How do you get a small set of loops to hold a mostly helical surface where acidic side chains sit among tyrosines and other hydrophobic groups? Carboxylates are costly to take out of water without a partner, while their nonpolar neighbours benefit from being covered. That is the problem facing this nanobody (VHH) against the UPF0346 protein FD40_GL000604 from Bacilli.

Target sequence: MRQSFYQYLMTLRNPDSHTMIAEFANNAFNDQYFPKQMQDYEELSNYLELNGSYLPNMDVFDEAYRMYLDKMN

Starting nanobody: QVQLQESGGGLVMTGGSLRLSCAVSGRTDSIRILAWFRQAPGKEREFVSGMNLIVDITYSADSVKDRFTISRDKTKNTVYLQMNSLKPEDTAVYYCAAQLRGGSGGLRSPAGYDYWGQGTQVTVSS

Backbone model:
Amino acid sequence: MRQSFYQYLMTLRNPDSHTMIAEFANNAFNDQYFPKQMQDYEELSNYLELNGSYLPNMDVFDEAYRMYLDKMN
Amino acid sequence: QVQLQESGGGLVMTGGSLRLSCAVSGRTDSIRILAWFRQAPGKEREFVSGMNLIVDITYSADSVKDRFTISRDKTKNTVYLQMNSLKPEDTAVYYCAAQLRGGSGGLRSPAGYDYWGQGTQVTVSS
């Protein structure tokens, strides 16, 4: 069974946390166009490059995606 | 400050193979992506293959993904492009490029890359 990146990211939402990862998760939750079934790194990166103005930089996405890969291992 | 130096280009027949090397020096801990681009005469520089060093993921242009492989030797600070089943359409100057951490650059656009090598010529003959 393949958990999507979005599904994993939503487990990182924490209303009491102001970390960059938690902020990313909260903003992605509010992004109605987020590709919720997407798992592919390149496709997610392309979406966020074009539509992820809520990210301070792409390092935050990379960190979250690395955590996702480690979880799926 | 990052320095990139390509090598390994040359003349090869259609169907042949080459391995390009890119020696990376300087602040290598600041690099997010190491990638190869190419530029044929009269054409724009186009993405070939890249490696995101943070997530350890490689990715390639559709036109080369079954034939070209990017790899890295951390002990030598060297990135390679293994090119198999070469075609005349692969003839170009090949560039190594580095994208720094902390930016918002994309994976495939030349504009997202901060440092460039001088290039190495690859010529594939019929």

The structures and binding effects here are all computed rather than measured, so they may be mistaken. Numbering runs sequentially along each chain, with no antibody scheme, and each mutant is built on and compared with the best design so far.

The first mutant is G102Q, in the binder's CDR3, where the glycine backbone hydrogen-bonds to target Asp59. With G102Q, the complex is predicted to hold about as well as before, and glycine stays. Gln102 finds no lasting partner and the binder shifts. Some contacts go, including the backbone bond from binder Gly103 to target Met58, while binder Arg32 reaches target Ser45 and Glu49. The gains and losses may roughly cancel.

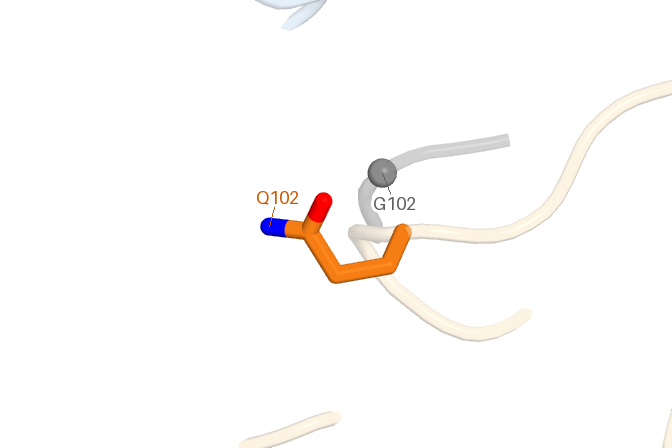
G102Q, with the old binder laid onto the new pose: the old side chain is gray, the new one orange, and target residues, blue in these close-ups, are too distant to appear here. Each close-up shows one of several predicted models, with close polar atoms joined by dashes; only those that persist from model to model count as bonds in the text.

In CDR2, I54L changes the branching of a side chain that rests against target Asp62. The short version for I54L: likely no change in predicted binding, so it is not kept. Leucine still touches Asp62 and adds a hydrogen bond from its backbone to target Arg66, apparently to little effect.

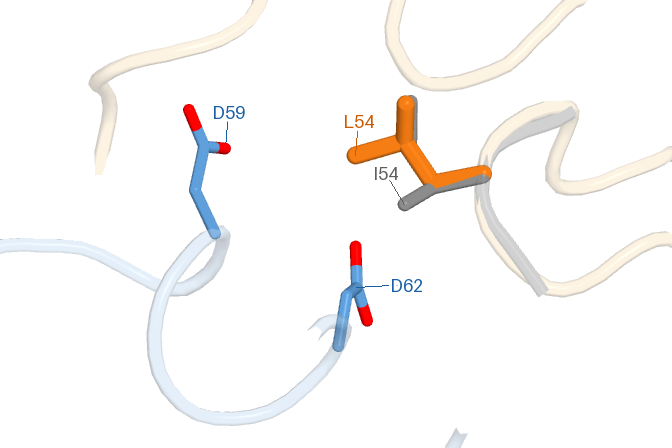
I54L beside target Asp59 and Asp62.

Y59V replaces a CDR2 ring that lies against target Glu42. Carrying Y59V, the binder is expected to bind about as before, and tyrosine stays. Valine preserves the Glu42 contact, suggesting that it needs no ring. Elsewhere, the backbone of binder Gly106 bonds to target Glu49, while binder Leu107 leaves target Glu42 and Ser45.

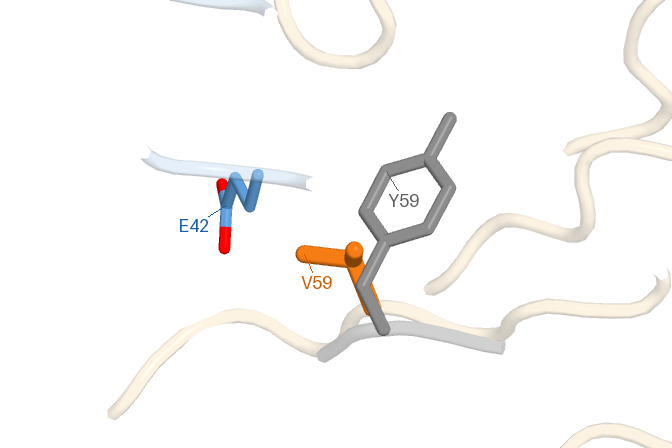
Y59V beside target Glu42.

N52D puts an acid in place of the CDR2 amide that hydrogen-bonds to target Tyr41 and Asp62. Owing to N52D, the predicted complex weakens sharply, and the substitution is dropped. No reliable bound arrangement emerges, so there are no new contacts to read. A plausible cause is that aspartate cannot donate hydrogen bonds and brings a negative charge up against Asp62.

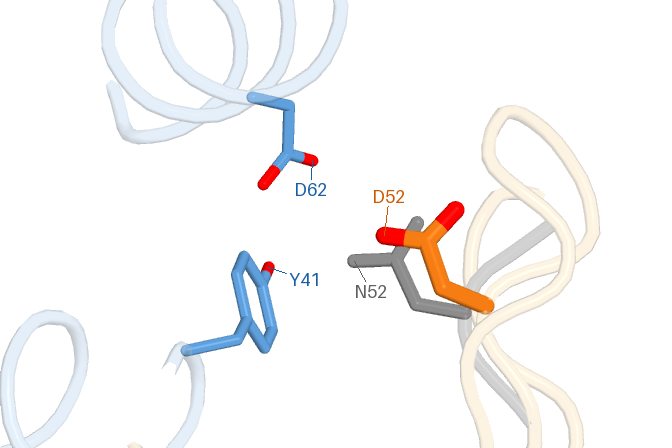
N52D laid onto the earlier design's pose, with target Tyr41 and Asp62.

R32Y alters CDR1, where the arginine hydrogen-bonds to target Tyr41, leans on Met58 and forms a salt bridge with Asp62. The short version for R32Y: much worse predicted binding, so arginine stays. This mutant cannot be placed on the target with confidence either. A rigid, neutral ring probably cannot replace arginine's combination of reach, hydrogen bonding and positive charge.

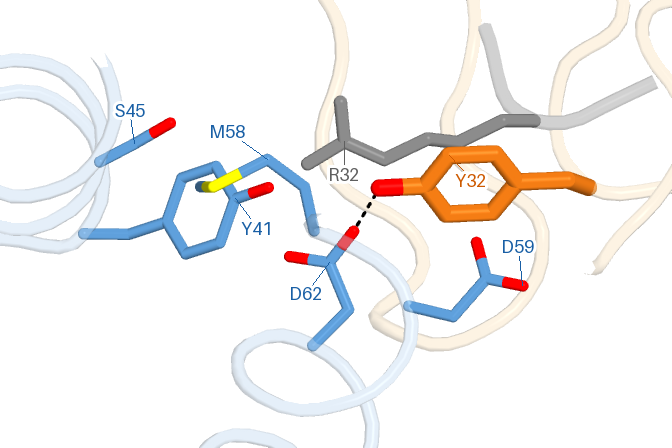
R32Y among target Tyr41, Ser45, Met58, Asp59 and Asp62.

I54F puts an aromatic ring where the binder's isoleucine meets target Asp62. With I54F, the binder is predicted to bind more readily, and this becomes the best design so far. Yet Phe54 only grazes target Arg66 in this model, so the contacts do not explain the gain.

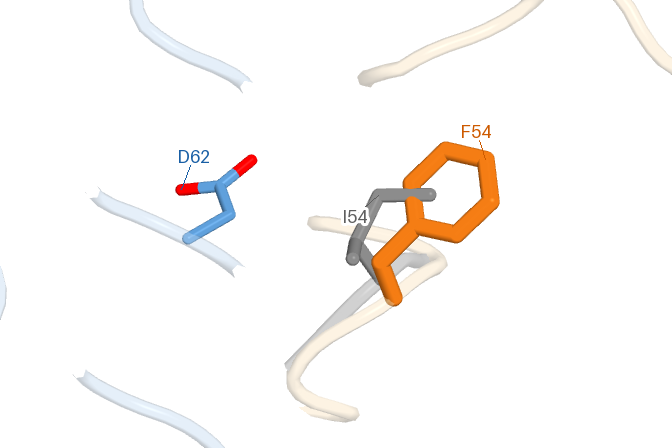
I54F beside target Asp62.

Next, on the I54F background, L107K changes a CDR3 leucine that nestles against target Tyr41, Glu42 and Ser45. Owing to L107K, the modelled complex weakens, and leucine stays. Lysine retains the Glu42 contact, hydrogen-bonds to target Asn46, and engages Glu49 through both a backbone hydrogen bond and a salt bridge. These polar links may not repay the lost packing and the cost of stripping water from a charge.

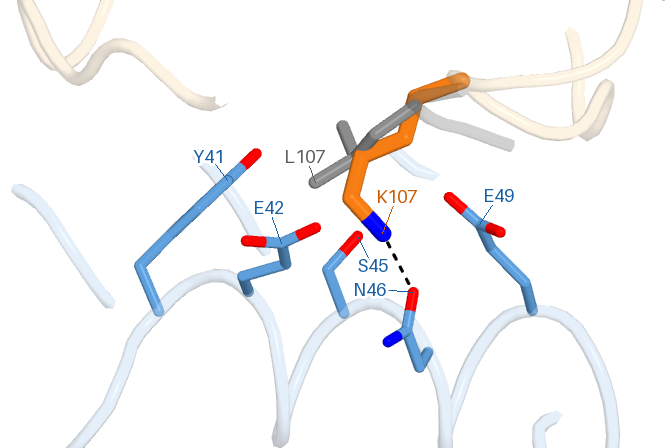
L107K with target Tyr41, Glu42, Ser45, Asn46 and Glu49.

G106K adds a long, positive side chain at the neighbouring CDR3 glycine, which only brushes target Glu49. In short, G106K is predicted to bind worse and is not kept. Lysine lies against Glu49, but binder Leu107 loses target Tyr41. The added side chain may be disturbing the packing next door.

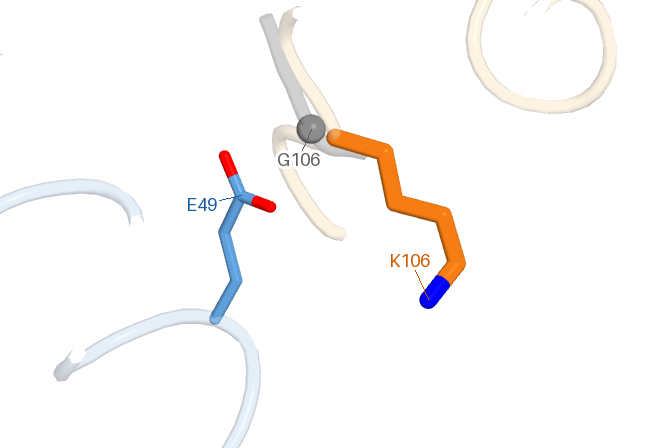
G106K beside target Glu49.

G106R tries arginine at that same glycine on the edge of target Glu49. Carrying G106R, the binder is expected to bind less readily, so glycine stays. Arginine both touches Glu49 and forms a salt bridge with it, yet binder Leu107 again comes off target Tyr41. That shared loss suggests the packing matters more here than an extra charge pair.

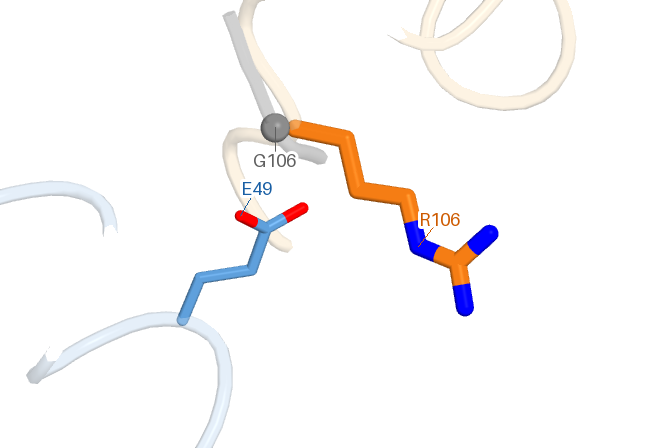
G106R beside target Glu49.

G103W places the largest side chain on a CDR3 glycine whose backbone hydrogen-bonds to the backbone of target Met58. Owing to G103W, the computed complex weakens greatly, and the mutant is discarded. Tryptophan lies against target Asn57 and Met58, but the backbone bond is gone, as is the contact between binder Leu107 and target Tyr41. Glycine probably permits a close main-chain approach that bulk prevents.

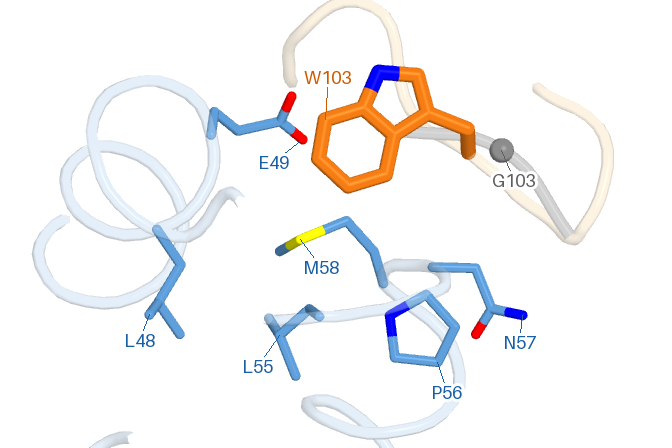
G103W with target Leu48, Glu49, Leu55, Pro56, Asn57 and Met58.

G103T gives the same Met58-bonded glycine a smaller, branched side chain. The short version for G103T: worse predicted binding, and glycine stays again. Threonine makes no stable target contact, and a new salt bridge from binder Arg32 to target Glu49 does not appear to compensate. Two very different replacements both lose the backbone bond, which points to loop geometry as the constraint.

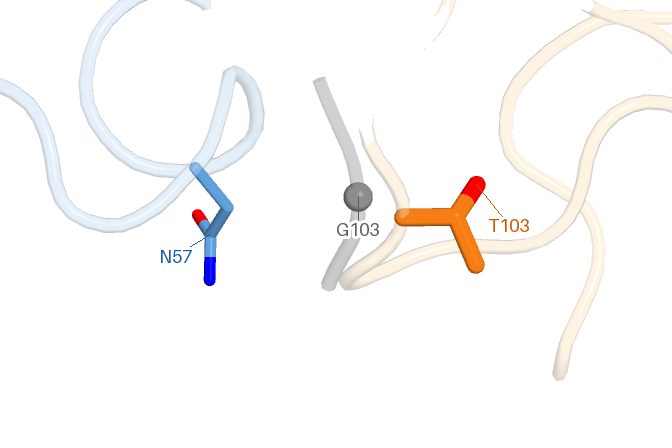
G103T beside target Asn57.

G102S returns to the binder glycine whose backbone bonds to target Asp59. With G102S, the binder is predicted to bind less readily, so it is set aside. As with glutamine, the new residue has no steady partner, the binder shifts, and its Gly103 loses the bond to target Met58. Such similar contacts do not explain why serine costs more, though the two mutants also differ at binder position 54.

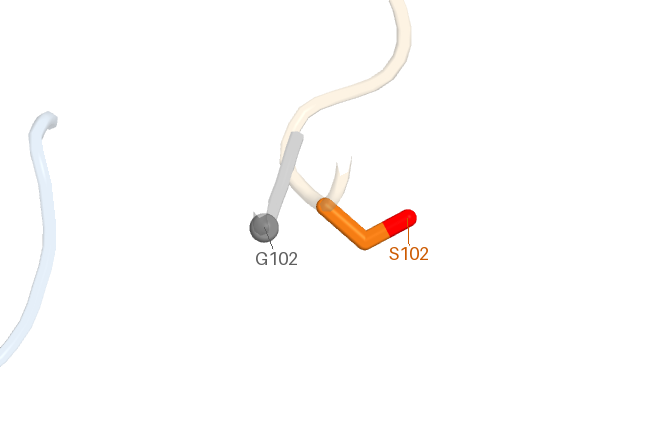
G102S, with the old binder laid onto the new pose and no target residue near enough to draw.

N52I swaps the CDR2 asparagine, hydrogen-bonded to target Tyr41 and Asp62, for a hydrocarbon side chain. Owing to N52I, the predicted complex strengthens, making I54F+N52I the best design so far. Ile52 sits against Tyr41, binder Val55 gains target Tyr65, and binder Tyr59 hydrogen-bonds to target Asp40 and the Glu42 backbone. Meanwhile, binder Leu107 gives up its packing on target Tyr41, Glu42 and Ser45. Taken with N52D, this suggests that the asparagine's hydrogen bonds are replaceable: nonpolar cover for Tyr41 suits the position, and aspartate's trouble is more likely its charge.

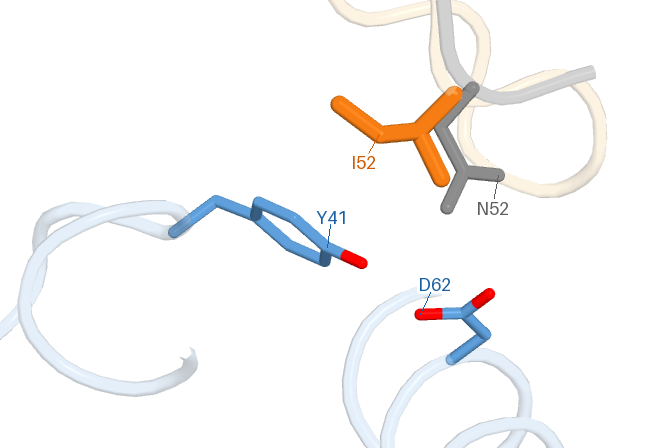
N52I with target Tyr41 and Asp62.

S104R lengthens a CDR3 serine that makes only glancing contact with target Glu49, Asn57 and Met58. The short version for S104R: better predicted binding, and it joins the two retained substitutions. Arg104 hydrogen-bonds to the backbone of target Gly52 and Leu55. The likely benefit is that a long hydrogen-bond donor can reach the carbonyls of this target loop, with no salt bridge required.

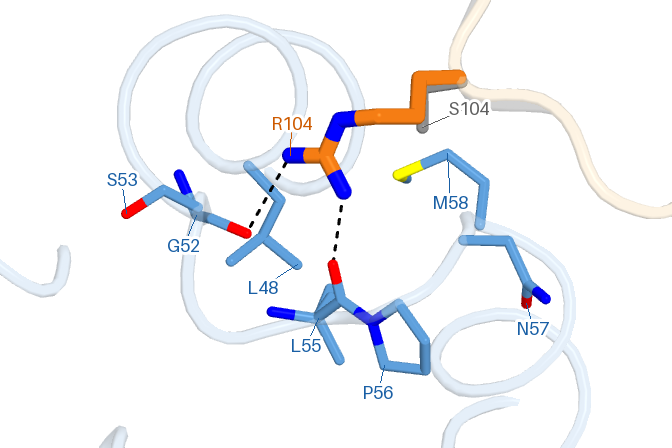
S104R with target Leu48, Gly52, Ser53, Leu55, Pro56, Asn57 and Met58.

G106K now comes up on I54F+N52I+S104R, where the glycine still just skims target Glu49. Carrying G106K, this binder is expected to bind about as before, so it is not adopted. Lysine rests on Glu49 and binder Arg104 gains a bond to the backbone of target Leu48, while binder Tyr59 loses target Asp40 and Glu42. The earlier penalty may be absent because binder Leu107 no longer has a Tyr41 contact to lose.

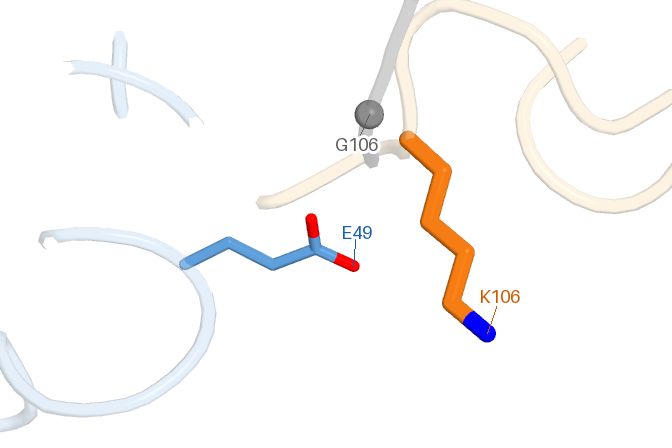
G106K on this background, beside target Glu49.

F54K replaces the CDR2 phenylalanine, which by now lies against target Asp62, Glu63 and Arg66. With F54K, the modelled complex stays about as strong, and phenylalanine remains. Lysine touches the same three residues without forming a salt bridge, while binder Tyr59 loses its hydrogen bonds and binder Arg108 its packing on target Glu42. Lysine's long carbon chain may stand in for the ring.

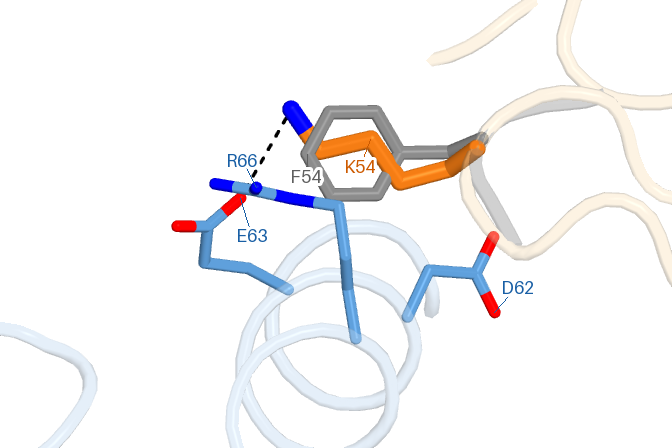
F54K with target Asp62, Glu63 and Arg66.

The best design overall is N52I+I54F+S104R. It is predicted to bind far better than the starting nanobody, and its interface is modelled with confidence.

Final sequence: QVQLQESGGGLVMTGGSLRLSCAVSGRTDSIRILAWFRQAPGKEREFVSGMILFVDITYSADSVKDRFTISRDKTKNTVYLQMNSLKPEDTAVYYCAAQLRGGRGGLRSPAGYDYWGQGTQVTVSS

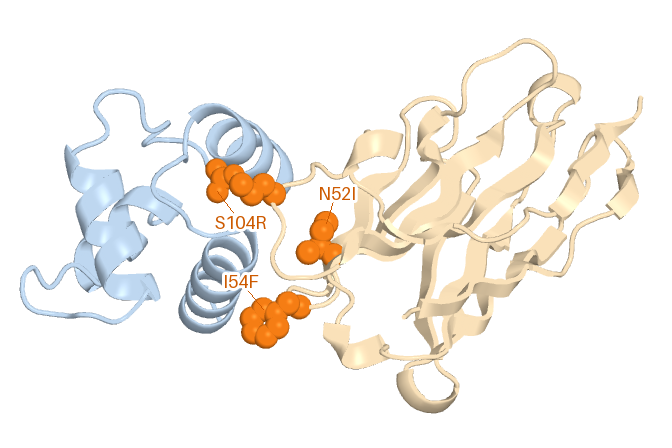
The whole final complex, with the target pale blue, the binder pale orange, and the side chains from N52I+I54F+S104R as orange spheres.

So what does this target want? The predictions favor nonpolar cover for its tyrosines, with binder Ile52, Val55 and Ile57 on target Tyr41 and the latter two also on Tyr65. Around that patch, binder Arg32, Arg101 and Arg108 pair with target Asp62, Asp59 and Glu42 respectively, although only Arg32 is tested by substitution. They also favor a long donor at binder position 104 for the target's loop backbone, and glycines at 102 and especially 103 for main-chain bonds to target Asp59 and Met58. Binder position 54 does better with phenylalanine than isoleucine and also accepts lysine, while 59 tolerates valine in the starting design.

On the binder, the predictions argue against an acid at 52, tyrosine in place of Arg32, side chains at 103 and lysine at 107. Positive charge at 106 is neutral at best. Acidic as this surface is, an added salt bridge does not by itself improve predicted binding, so check what packing or backbone bond it displaces.